# A nanobody against ribosomal protein eS24, edit by edit

A lysine near the end of a helix marked this site, offering a charged tip for pairing and a long aliphatic stem for packing, right beside an exposed strand edge. It belonged to the target, small ribosomal subunit protein eS24 from Nitrososphaerota, and the binder was a 126-residue nanobody.

Target sequence, possibly a single domain: MNIEVKRDWMNKLLNRRELDLIISYESSTPRRDDVRKLIAEKYGVEVERVIVEKLESMFGTLKAKAHVHIYDTVEDAKRIERRHILRRHGLLEEVGKAG

Starting nanobody: QVQLVESGGGLVQAGGSLRLSCAASGLISSIYDIAWFRRAPGKEREFVAAISWRVSITYYADSVKGRFTISRDHAKNTVSLQMNSLRPEDTAVYYCAASRRRPFGPAPEPEDYDYWGQGTRVTVSA

The predicted pose of the binder on its target:
């Protein structure tokens, strides 16, 4: 699997780093967790600080597009990311919601 | 301690191709990234492309996207830069550099790199 970083910028409004990726693979579409771990290793951060917001295969190719957020802390990710994104990353451990 | 040796530079006509190579030796397990920079006459060094040493993650300067491809042969400890559709403005001395630090995004600065090669000259004629 090869990952090309197409864009890498700091979103100062949300205080997070944002990446646009093109992923080339050989046989099967990359899993969200695999991309997450590679980016965490590359940027030297805990995996929990890395959120793969989008991962989509490109029709008729062995390539996928991804959009990734990197937060300063896991707590920032939990505060800012939408609930279904947090759930996909195993970061949603609420006792419940207050409405 | 890392030594970097570039090769593959030369004279080529506009629209042509060249492949640069960077051979790394020494304490290569300490490398995070290998990058290519270039310096045109009378200008400062500018970033061209980078690749992570341990994983295949690549970055490109906007001016070379779609024309240049960086790749790594981990078994031979070499990094290559395939340069296609060359233009006269690509004329420069191309340097290979290695960093022991984490990457900085798509526009790394020369001071972020700890080891440098001697450079290889690329001339693109009109």
């Amino acid at each position: 699997m090869n990952i090309e970083v197409k864009r890498d910028w700091m979103n100062k409004l949300l205080n997070r780093r944002e990446l646009d990726l093109i992923i080339s693979y050989e046989s099967s579409t990359p899993r969200r967790d695999d991309v997450r771990k590679l980016i965490a290793e590359k940027y030297g951060v805990e995996v929990e600080r890395v959120i793969v917001e989008k991962l989509e295969s490109m029709f008729g190719t062995l390539k996928a597009k991804a959009h990734v957020h990197i937060y300063d802390t896991v707590e920032d990710a939990k505060r800012i990311e939408r609930r279904h994104i947090l759930r996909r990353h195993g970061l949603l451990e609420e006792v419940g919601k207050a409405g | 301690q890392v030594q970097l040796v570039e090769s593959g530079g030369g004279l080529v006509q506009a629209g042509g191709s060249l492949r640069l190579s960077c051979a790394a030796s020494g304490l290569i397990s300490s490398i995070y990234d290998i990058a290519w920079f270039r310096r045109a006459p009378g200008k400062e060094r500018e970033f061209v492309a980078a690749i992570s040493w341990r994983v295949s993650i690549t970055y490109y300067a906007d001016s070379v996207k779609g024309r240049f491809t960086i790749s790594r042969d981990h078994a031979k400890n070499t990094v290559s830069l395939q340069m296609n559709s060359l233009r006269p403005e690509d004329t420069a001395v191309y340097y290979c550099a290695a960093s022991r630090r984490r990457p900085f995004g798509p526009a790394p600065e020369p001071e972020d790199y700890d080891y440098w090669g001697q450079g290889t000259r690329v001339t693109v004629s009109a």

All structures and changes in binding here were computed from predicted interfaces, and none was measured. Numbering runs sequentially along each chain and follows no antibody scheme.

At the start, the nanobody's CDR2 lay along the target strand, pairing backbone to backbone with target Ile3 and Val5. Binder Asp33, Ser52, Ile57 and Tyr59 surrounded the lysine, target Lys42, while CDR3 reached target Asp8, Tyr43 and Gly44.

## Round 1: Positions 34 and 104

Isoleucine 34 to methionine in CDR1 came with phenylalanine 104 to lysine in CDR3. In this variant, the predicted bond with the target was stronger than in the starting design, and both edits were kept.

Neither residue at 34 had a lasting contact. Phe104 had grazed target Arg17, and Lys104 brushed both Arg17 and Tyr43. Elsewhere, binder Ile57 gained packing against target Leu38, and binder Arg102 formed a salt bridge with target Glu41. The benefit may therefore have been indirect, and neither edit could be credited alone.

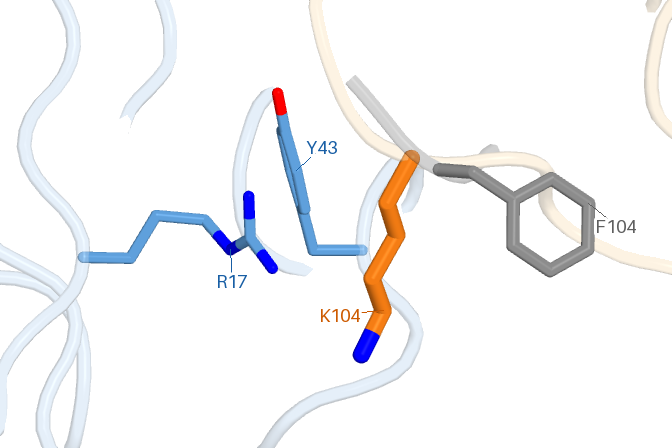
Phenylalanine 104 to lysine near target Arg17 and Tyr43, with the old side chain gray, the new one orange and target residues blue. Each close-up shows one of several predicted models, with close polar atoms joined by dashes; the description keeps to bonds found in a majority of the models.

## Round 2: Positions 57 and 59

CDR2 took isoleucine 57 to lysine and tyrosine 59 to arginine. The variant's modelled binding fell far short of the running best, and it was dropped.

Ile57 had rested against target Ile3, Leu38 and Lys42, and Tyr59 against Val5 and Lys42. The variant could not be placed reliably, plausibly because the edits brought positive charge into a largely nonpolar patch beside a lysine.

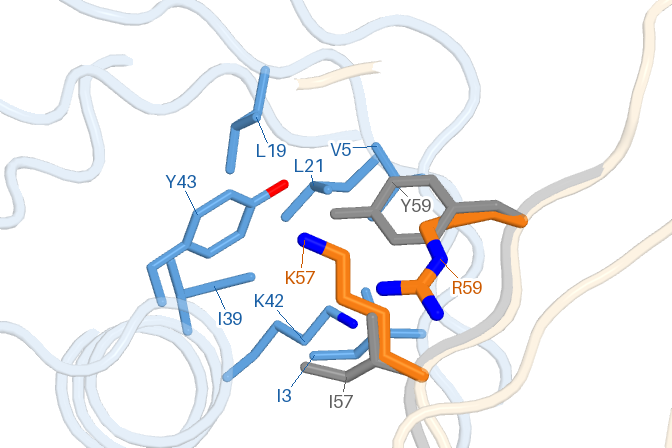
Isoleucine 57 to lysine and tyrosine 59 to arginine, laid onto the earlier pose, near target Ile3, Val5, Ile39 and Lys42.

## Round 3: Positions 104 and 106

Lysine 104 to tyrosine and proline 106 to leucine, both in CDR3, likely disfavored complex formation by a wide margin. The pair was set aside.

Lys104 had only skimmed target Arg17 and Tyr43, while Pro106 lay against target Asp8. No dependable structure emerged, and those modest contacts did not explain so large a loss.

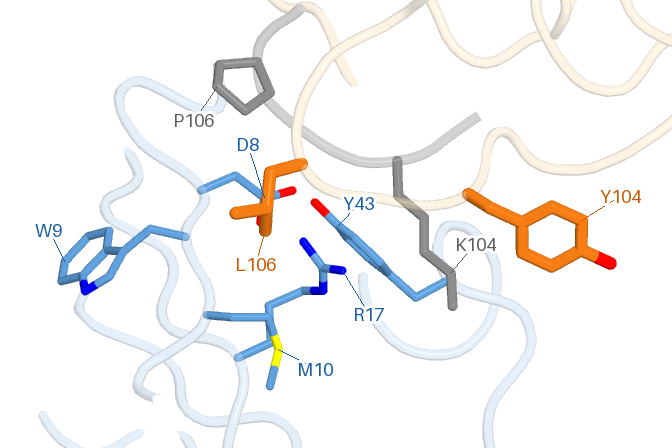
Proline 106 to leucine and lysine 104 to tyrosine, laid onto the earlier pose, near target Asp8, Trp9, Arg17 and Tyr43.

## Round 4: Positions 59 and 102

With tyrosine 59 to phenylalanine in CDR2 and arginine 102 to tyrosine in CDR3, the computed bond with the target was about as strong as in the running best, which stayed in place.

Phe59 still leaned on target Val5 but no longer on Lys42. Arg102 had held target Glu41 by a salt bridge and a hydrogen bond to its backbone, while lying across Lys42, Tyr43 and Gly44. Tyr102 lost the polar links but kept the packing, suggesting that a broad ring could also cover the helix end.

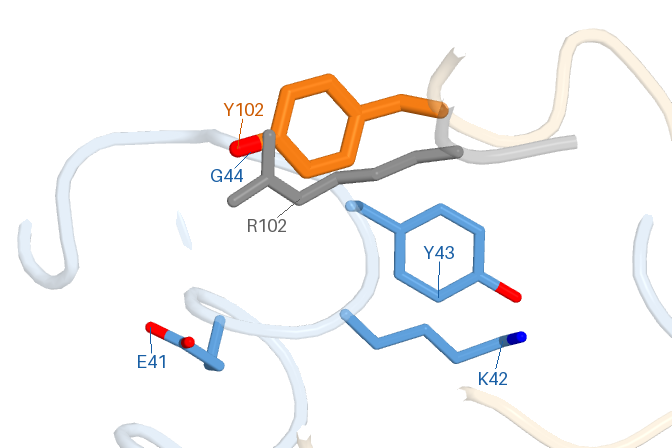
Arginine 102 to tyrosine beside target Glu41, Lys42, Tyr43 and Gly44.

## Round 5: Position 102

Arginine 102 to asparagine was tried alone. Its predicted binding underperformed the running best, so arginine stayed.

The short amide only grazed target Glu41, Lys42 and Gly44, giving up both the salt bridge and the packing. Binder Ile57 also lost its contact with target Ile3. Set beside the tyrosine variant, this suggested that reach and surface area mattered at this CDR3 position.

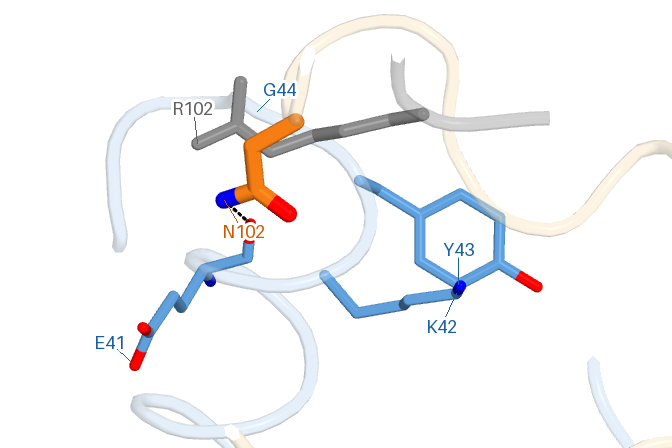
Arginine 102 to asparagine beside target Glu41, Lys42, Tyr43 and Gly44.

## Round 6: Positions 32 and 102

Tyrosine 32 to lysine in CDR1, with arginine 102 to glutamate in CDR3, was predicted to disfavor complex formation severely. Neither was retained.

Tyr32 had made only glancing contact with target Glu41, the salt-bridge partner of Arg102. Glutamate at 102 would set acid against acid, a reasonable suspect, although the variant's placement was uncertain and the lysine's share unknown.

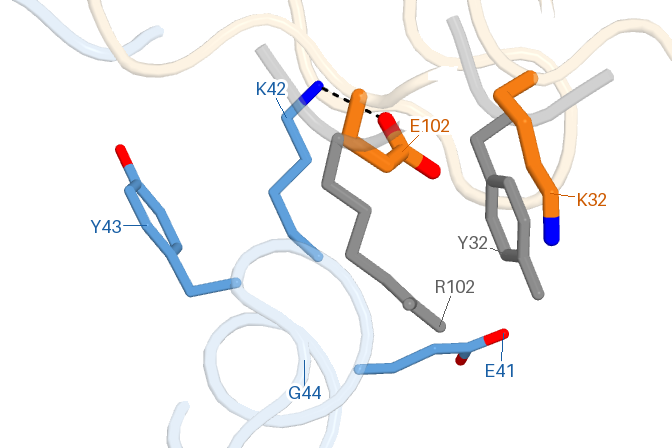
Arginine 102 to glutamate and tyrosine 32 to lysine, with target Glu41 through Gly44.

## Round 7: Position 58

In the threonine 58 to isoleucine variant, the modelled bond with the target was weaker than in the running best, and threonine remained.

This CDR2 residue kept its backbone hydrogen bonds to target Ile3 and Val5, so the contacts did not explain the loss. Both side chains are beta-branched and suit a strand; perhaps the smaller, hydroxyl-bearing one fitted this edge better.

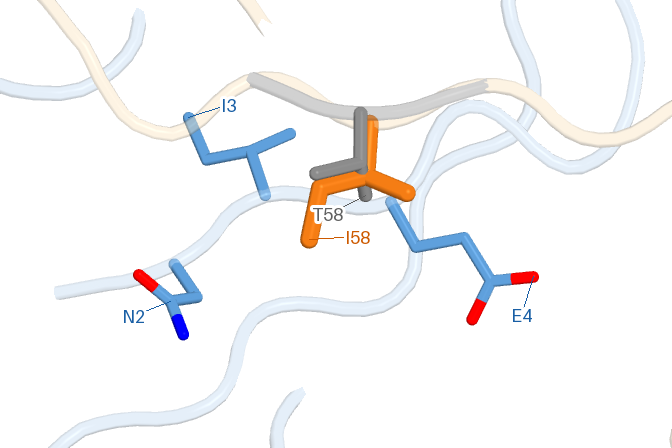
Threonine 58 to isoleucine alongside target Asn2, Ile3 and Glu4.

## Round 8: Positions 52, 58 and 106

Serine 52 to tyrosine and threonine 58 to histidine in CDR2 accompanied proline 106 to arginine in CDR3. Computed binding trailed the running best badly, and the variant was discarded.

Ser52 had hydrogen-bonded to target Lys42, Thr58 had paired with the target strand, and Pro106 had met target Asp8. No trustworthy arrangement was found. A ring in place of serine may have crowded the lysine, but any of the edits could have contributed.

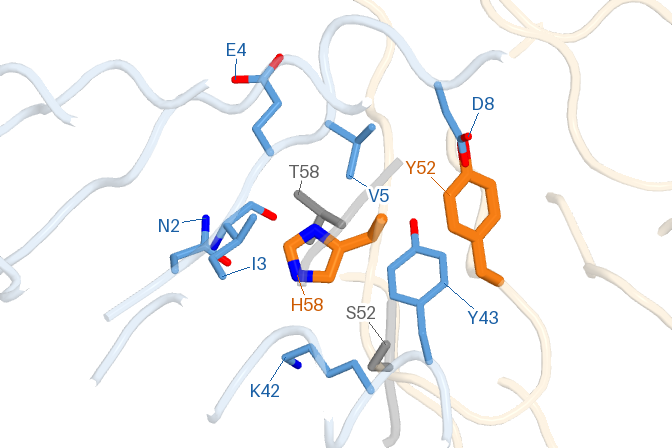
Threonine 58 to histidine and serine 52 to tyrosine near target Ile3, Glu4, Val5 and Lys42.

## Round 9: Positions 32 and 33

Tyrosine 32 to histidine and aspartate 33 to glutamate, neighbors in CDR1, were predicted to favor complex formation. Both entered the running best.

His32 lost the tyrosine's faint touch on target Glu41 and found no steady partner. Glu33 preserved the salt bridge to target Lys42. Its extra methylene may have let the carboxylate meet the lysine more comfortably, though the edits were not separated here.

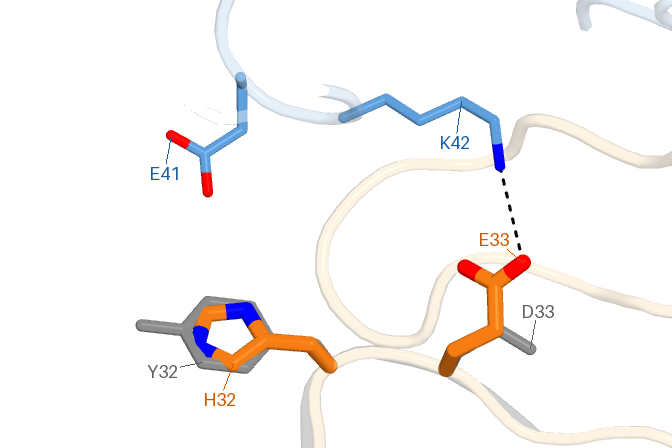
Aspartate 33 to glutamate and tyrosine 32 to histidine, with target Glu41 and Lys42.

## Round 10: Position 56

With serine 56 to glycine in CDR2, the predicted bond with the target was stronger than in the running best, and glycine was carried forward.

Ser56 had packed against and hydrogen-bonded to target Asn2, and paired through its backbone with Ile3. Gly56 merely brushed Ile3, so the contacts offered no account of the gain. Glycine allows backbone angles that strain other residues, and may have relaxed the turn leading into the paired strand.

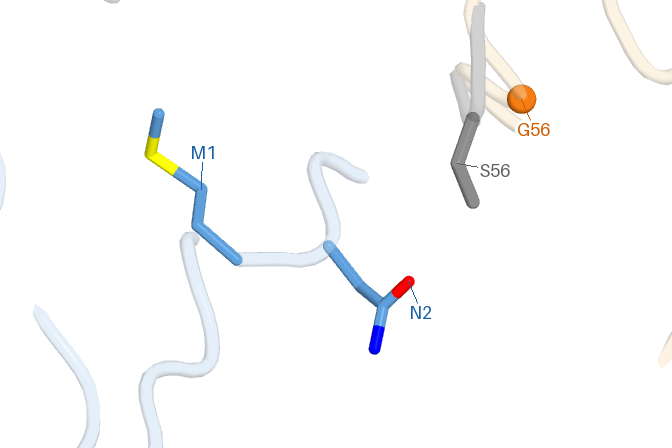
Serine 56 to glycine beside target Met1 and Asn2.

## Round 11: Positions 52, 58 and 105

Serine 52 to asparagine and threonine 58 to valine in CDR2 were combined with glycine 105 to leucine in CDR3. The variant's expected binding greatly underperformed the running best, which stood unchanged.

Ser52 had bonded to target Lys42, Thr58 to the target strand, and the Gly105 backbone to target Arg17. Without a credible model of the complex, lost hydroxyls and added bulk in the loop both remained possible causes.

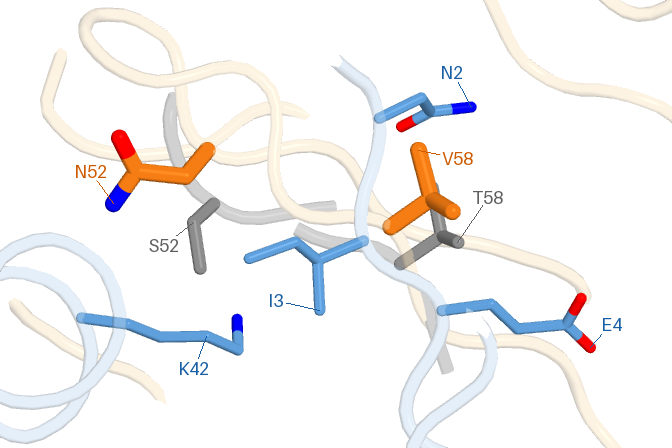
Threonine 58 to valine and serine 52 to asparagine near target Asn2, Ile3, Glu4 and Lys42.

## Round 12: Positions 102 and 103

Arginine 102 to isoleucine and proline 103 to asparagine were expected to hinder complex formation greatly, and were not kept.

Both original CDR3 residues had covered target Lys42 and Tyr43, with the arginine also holding Glu41. The variant had no well-defined docking. Isoleucine could not supply the salt bridge, and removing proline may have loosened the loop.

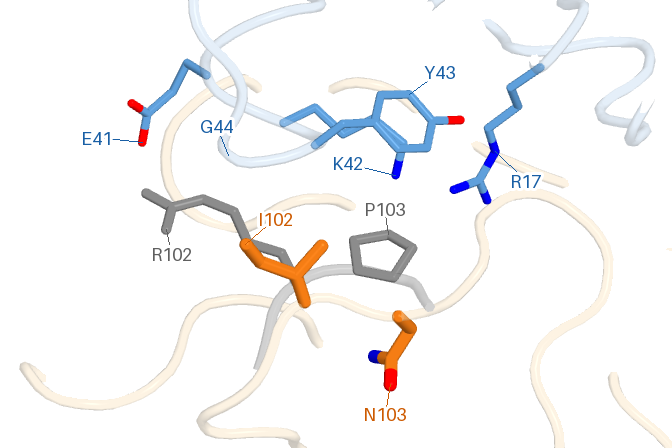
Arginine 102 to isoleucine and proline 103 to asparagine, laid onto the earlier pose, near target Arg17 and Glu41 through Gly44.

## Round 13: Positions 104, 106 and 108

CDR3 took lysine 104 to glutamate, proline 106 to leucine and proline 108 to lysine. The computed bond with the target was stronger than in the running best, and all three were adopted.

Where Lys104 had grazed target Arg17, Glu104 hydrogen-bonded to it through the backbone. Leu106 lay on target Val5 and Asp8, whereas proline had lain on Asp8 and Trp9. Position 108 still had no steady partner. Binder Ser52 gained packing against target Lys42, while binder Pro103 lost its packing on target Tyr43 and binder Gly105 its bond to Arg17.

An acid near Arg17 plausibly helped. Leu106 had also appeared in round 3, beside Tyr104, so its value may have depended on the surrounding loop.

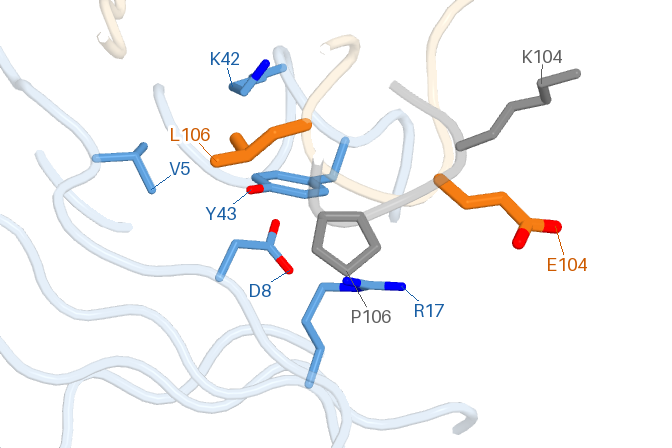
Proline 106 to leucine and lysine 104 to glutamate, with the old binder laid onto the new pose, near target Val5, Asp8 and Arg17.

## Round 14: Positions 58, 102 and 106

Threonine 58 to leucine in CDR2 joined arginine 102 to isoleucine and leucine 106 to glutamate in CDR3. Modelled binding lagged far behind the running best, and none was kept.

By now Thr58 supplemented its strand pairing with a hydrogen bond to the backbone of target Ile3. The edits removed its hydroxyl and the charge that paired with target Glu41, and put an acid where leucine had met target Asp8. Each could have hurt, but the complex was too uncertain to tell.

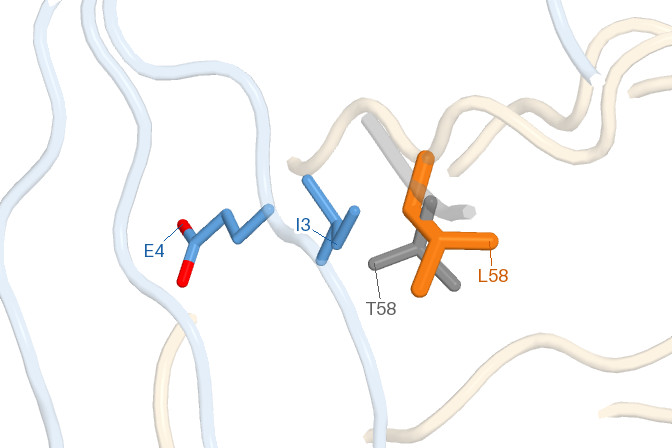
Threonine 58 to leucine alongside target Ile3 and Glu4.

## Round 15: Positions 59 and 105

Tyrosine 59 to arginine in CDR2 and glycine 105 to aspartate in CDR3 were predicted to disfavor complex formation heavily, leaving the running best as it was.

Tyr59 had lightly touched target Val5 and Lys42, and Gly105 had skimmed target Asp8, Arg17 and Tyr43. No convincing placement emerged. Arginine may have been repelled by Lys42, and aspartate may have lacked room.

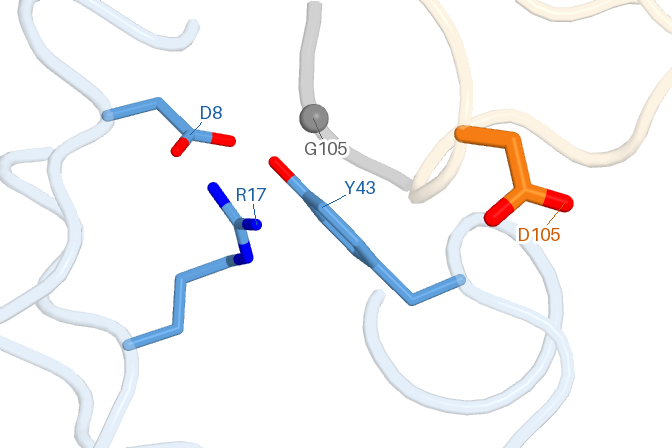
Glycine 105 to aspartate, laid onto the earlier pose, near target Asp8, Arg17 and Tyr43.

## Round 16: Positions 33 and 104

With glutamate 33 to aspartate in CDR1 and glutamate 104 to phenylalanine in CDR3, the predicted bond with the target was far weaker than in the running best. Both glutamates stayed.

Glu33 had bridged to target Lys42, and the Glu104 backbone had bonded to target Arg17. The variant could not be docked with confidence, although both replacements had been present in the starting interface. The loops, altered since, may have come to rely on one or both glutamates.

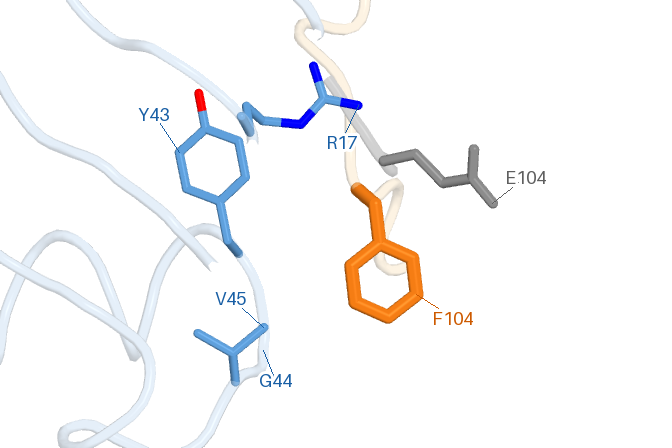
Glutamate 104 to phenylalanine, laid onto the earlier pose, near target Arg17, Tyr43, Gly44 and Val45.

## Round 17: Positions 54 and 58

CDR2 took arginine 54 to phenylalanine and threonine 58 to glutamate. The variant's computed binding fell far below the running best, and it was dropped.

Arg54 had formed a salt bridge with target Glu41, which phenylalanine could not replace. Glu58 would lack the threonine hydroxyl and bring an acid near target Glu4. With no reliable structure, both explanations remained inferences.

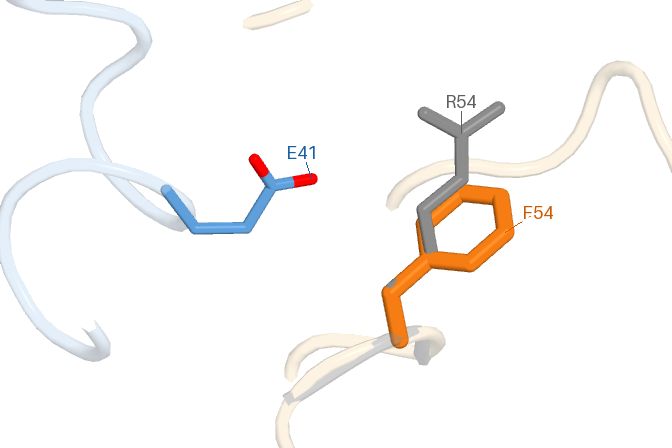
Arginine 54 to phenylalanine, laid onto the earlier pose, beside target Glu41.

## The best design and what the target wants

The round 13 variant ranked highest, with predicted binding far better than the start and a confidently modelled interface. It carried His32, Glu33, Met34, Gly56, Glu104, Leu106 and Lys108.

Final nanobody: QVQLVESGGGLVQAGGSLRLSCAASGLISSIHEMAWFRRAPGKEREFVAAISWRVGITYYADSVKGRFTISRDHAKNTVSLQMNSLRPEDTAVYYCAASRRRPEGLAKEPEDYDYWGQGTRVTVSA

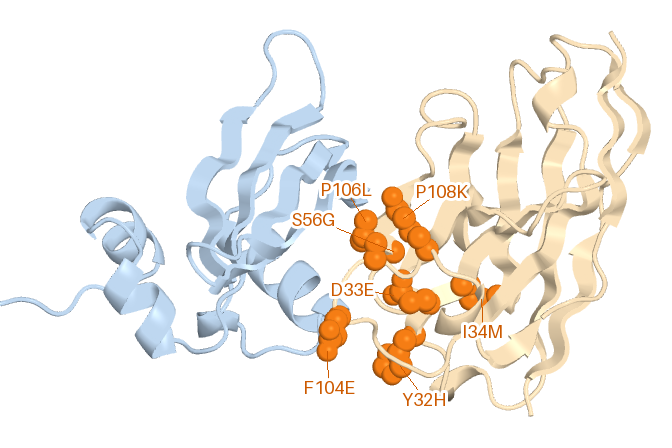
The whole final complex, with the target pale blue, the binder pale orange and side chains that differ from the start as orange spheres.

The predictions favored a binder that enclosed target Lys42, with an acid at 33, a small hydroxyl at 52, and nonpolar Val55 and Ile57 against the helix. Along the target strand they favored threonine at 58, pairing with target Ile3 and Val5, and glycine at 56. Framework Tyr60 and Lys65 extended that contact to target Glu4 and Lys6, but were never varied.

At the helix end, they favored arginines at 54 and 102 facing target Glu41. Position 102 appeared to need a long or broad side chain, since tyrosine held level alongside Phe59 while asparagine lost ground. Further along CDR3, the preferred combination put glutamate at 104 near target Arg17 and leucine at 106 on target Val5 and Asp8.

The predictions argued against replacing Thr58. With less certainty, because those edits came in groups, they also disfavored positive charge at 57 or 59, an acid at 102, larger residues at 52 or 105, and an aromatic ring at 104.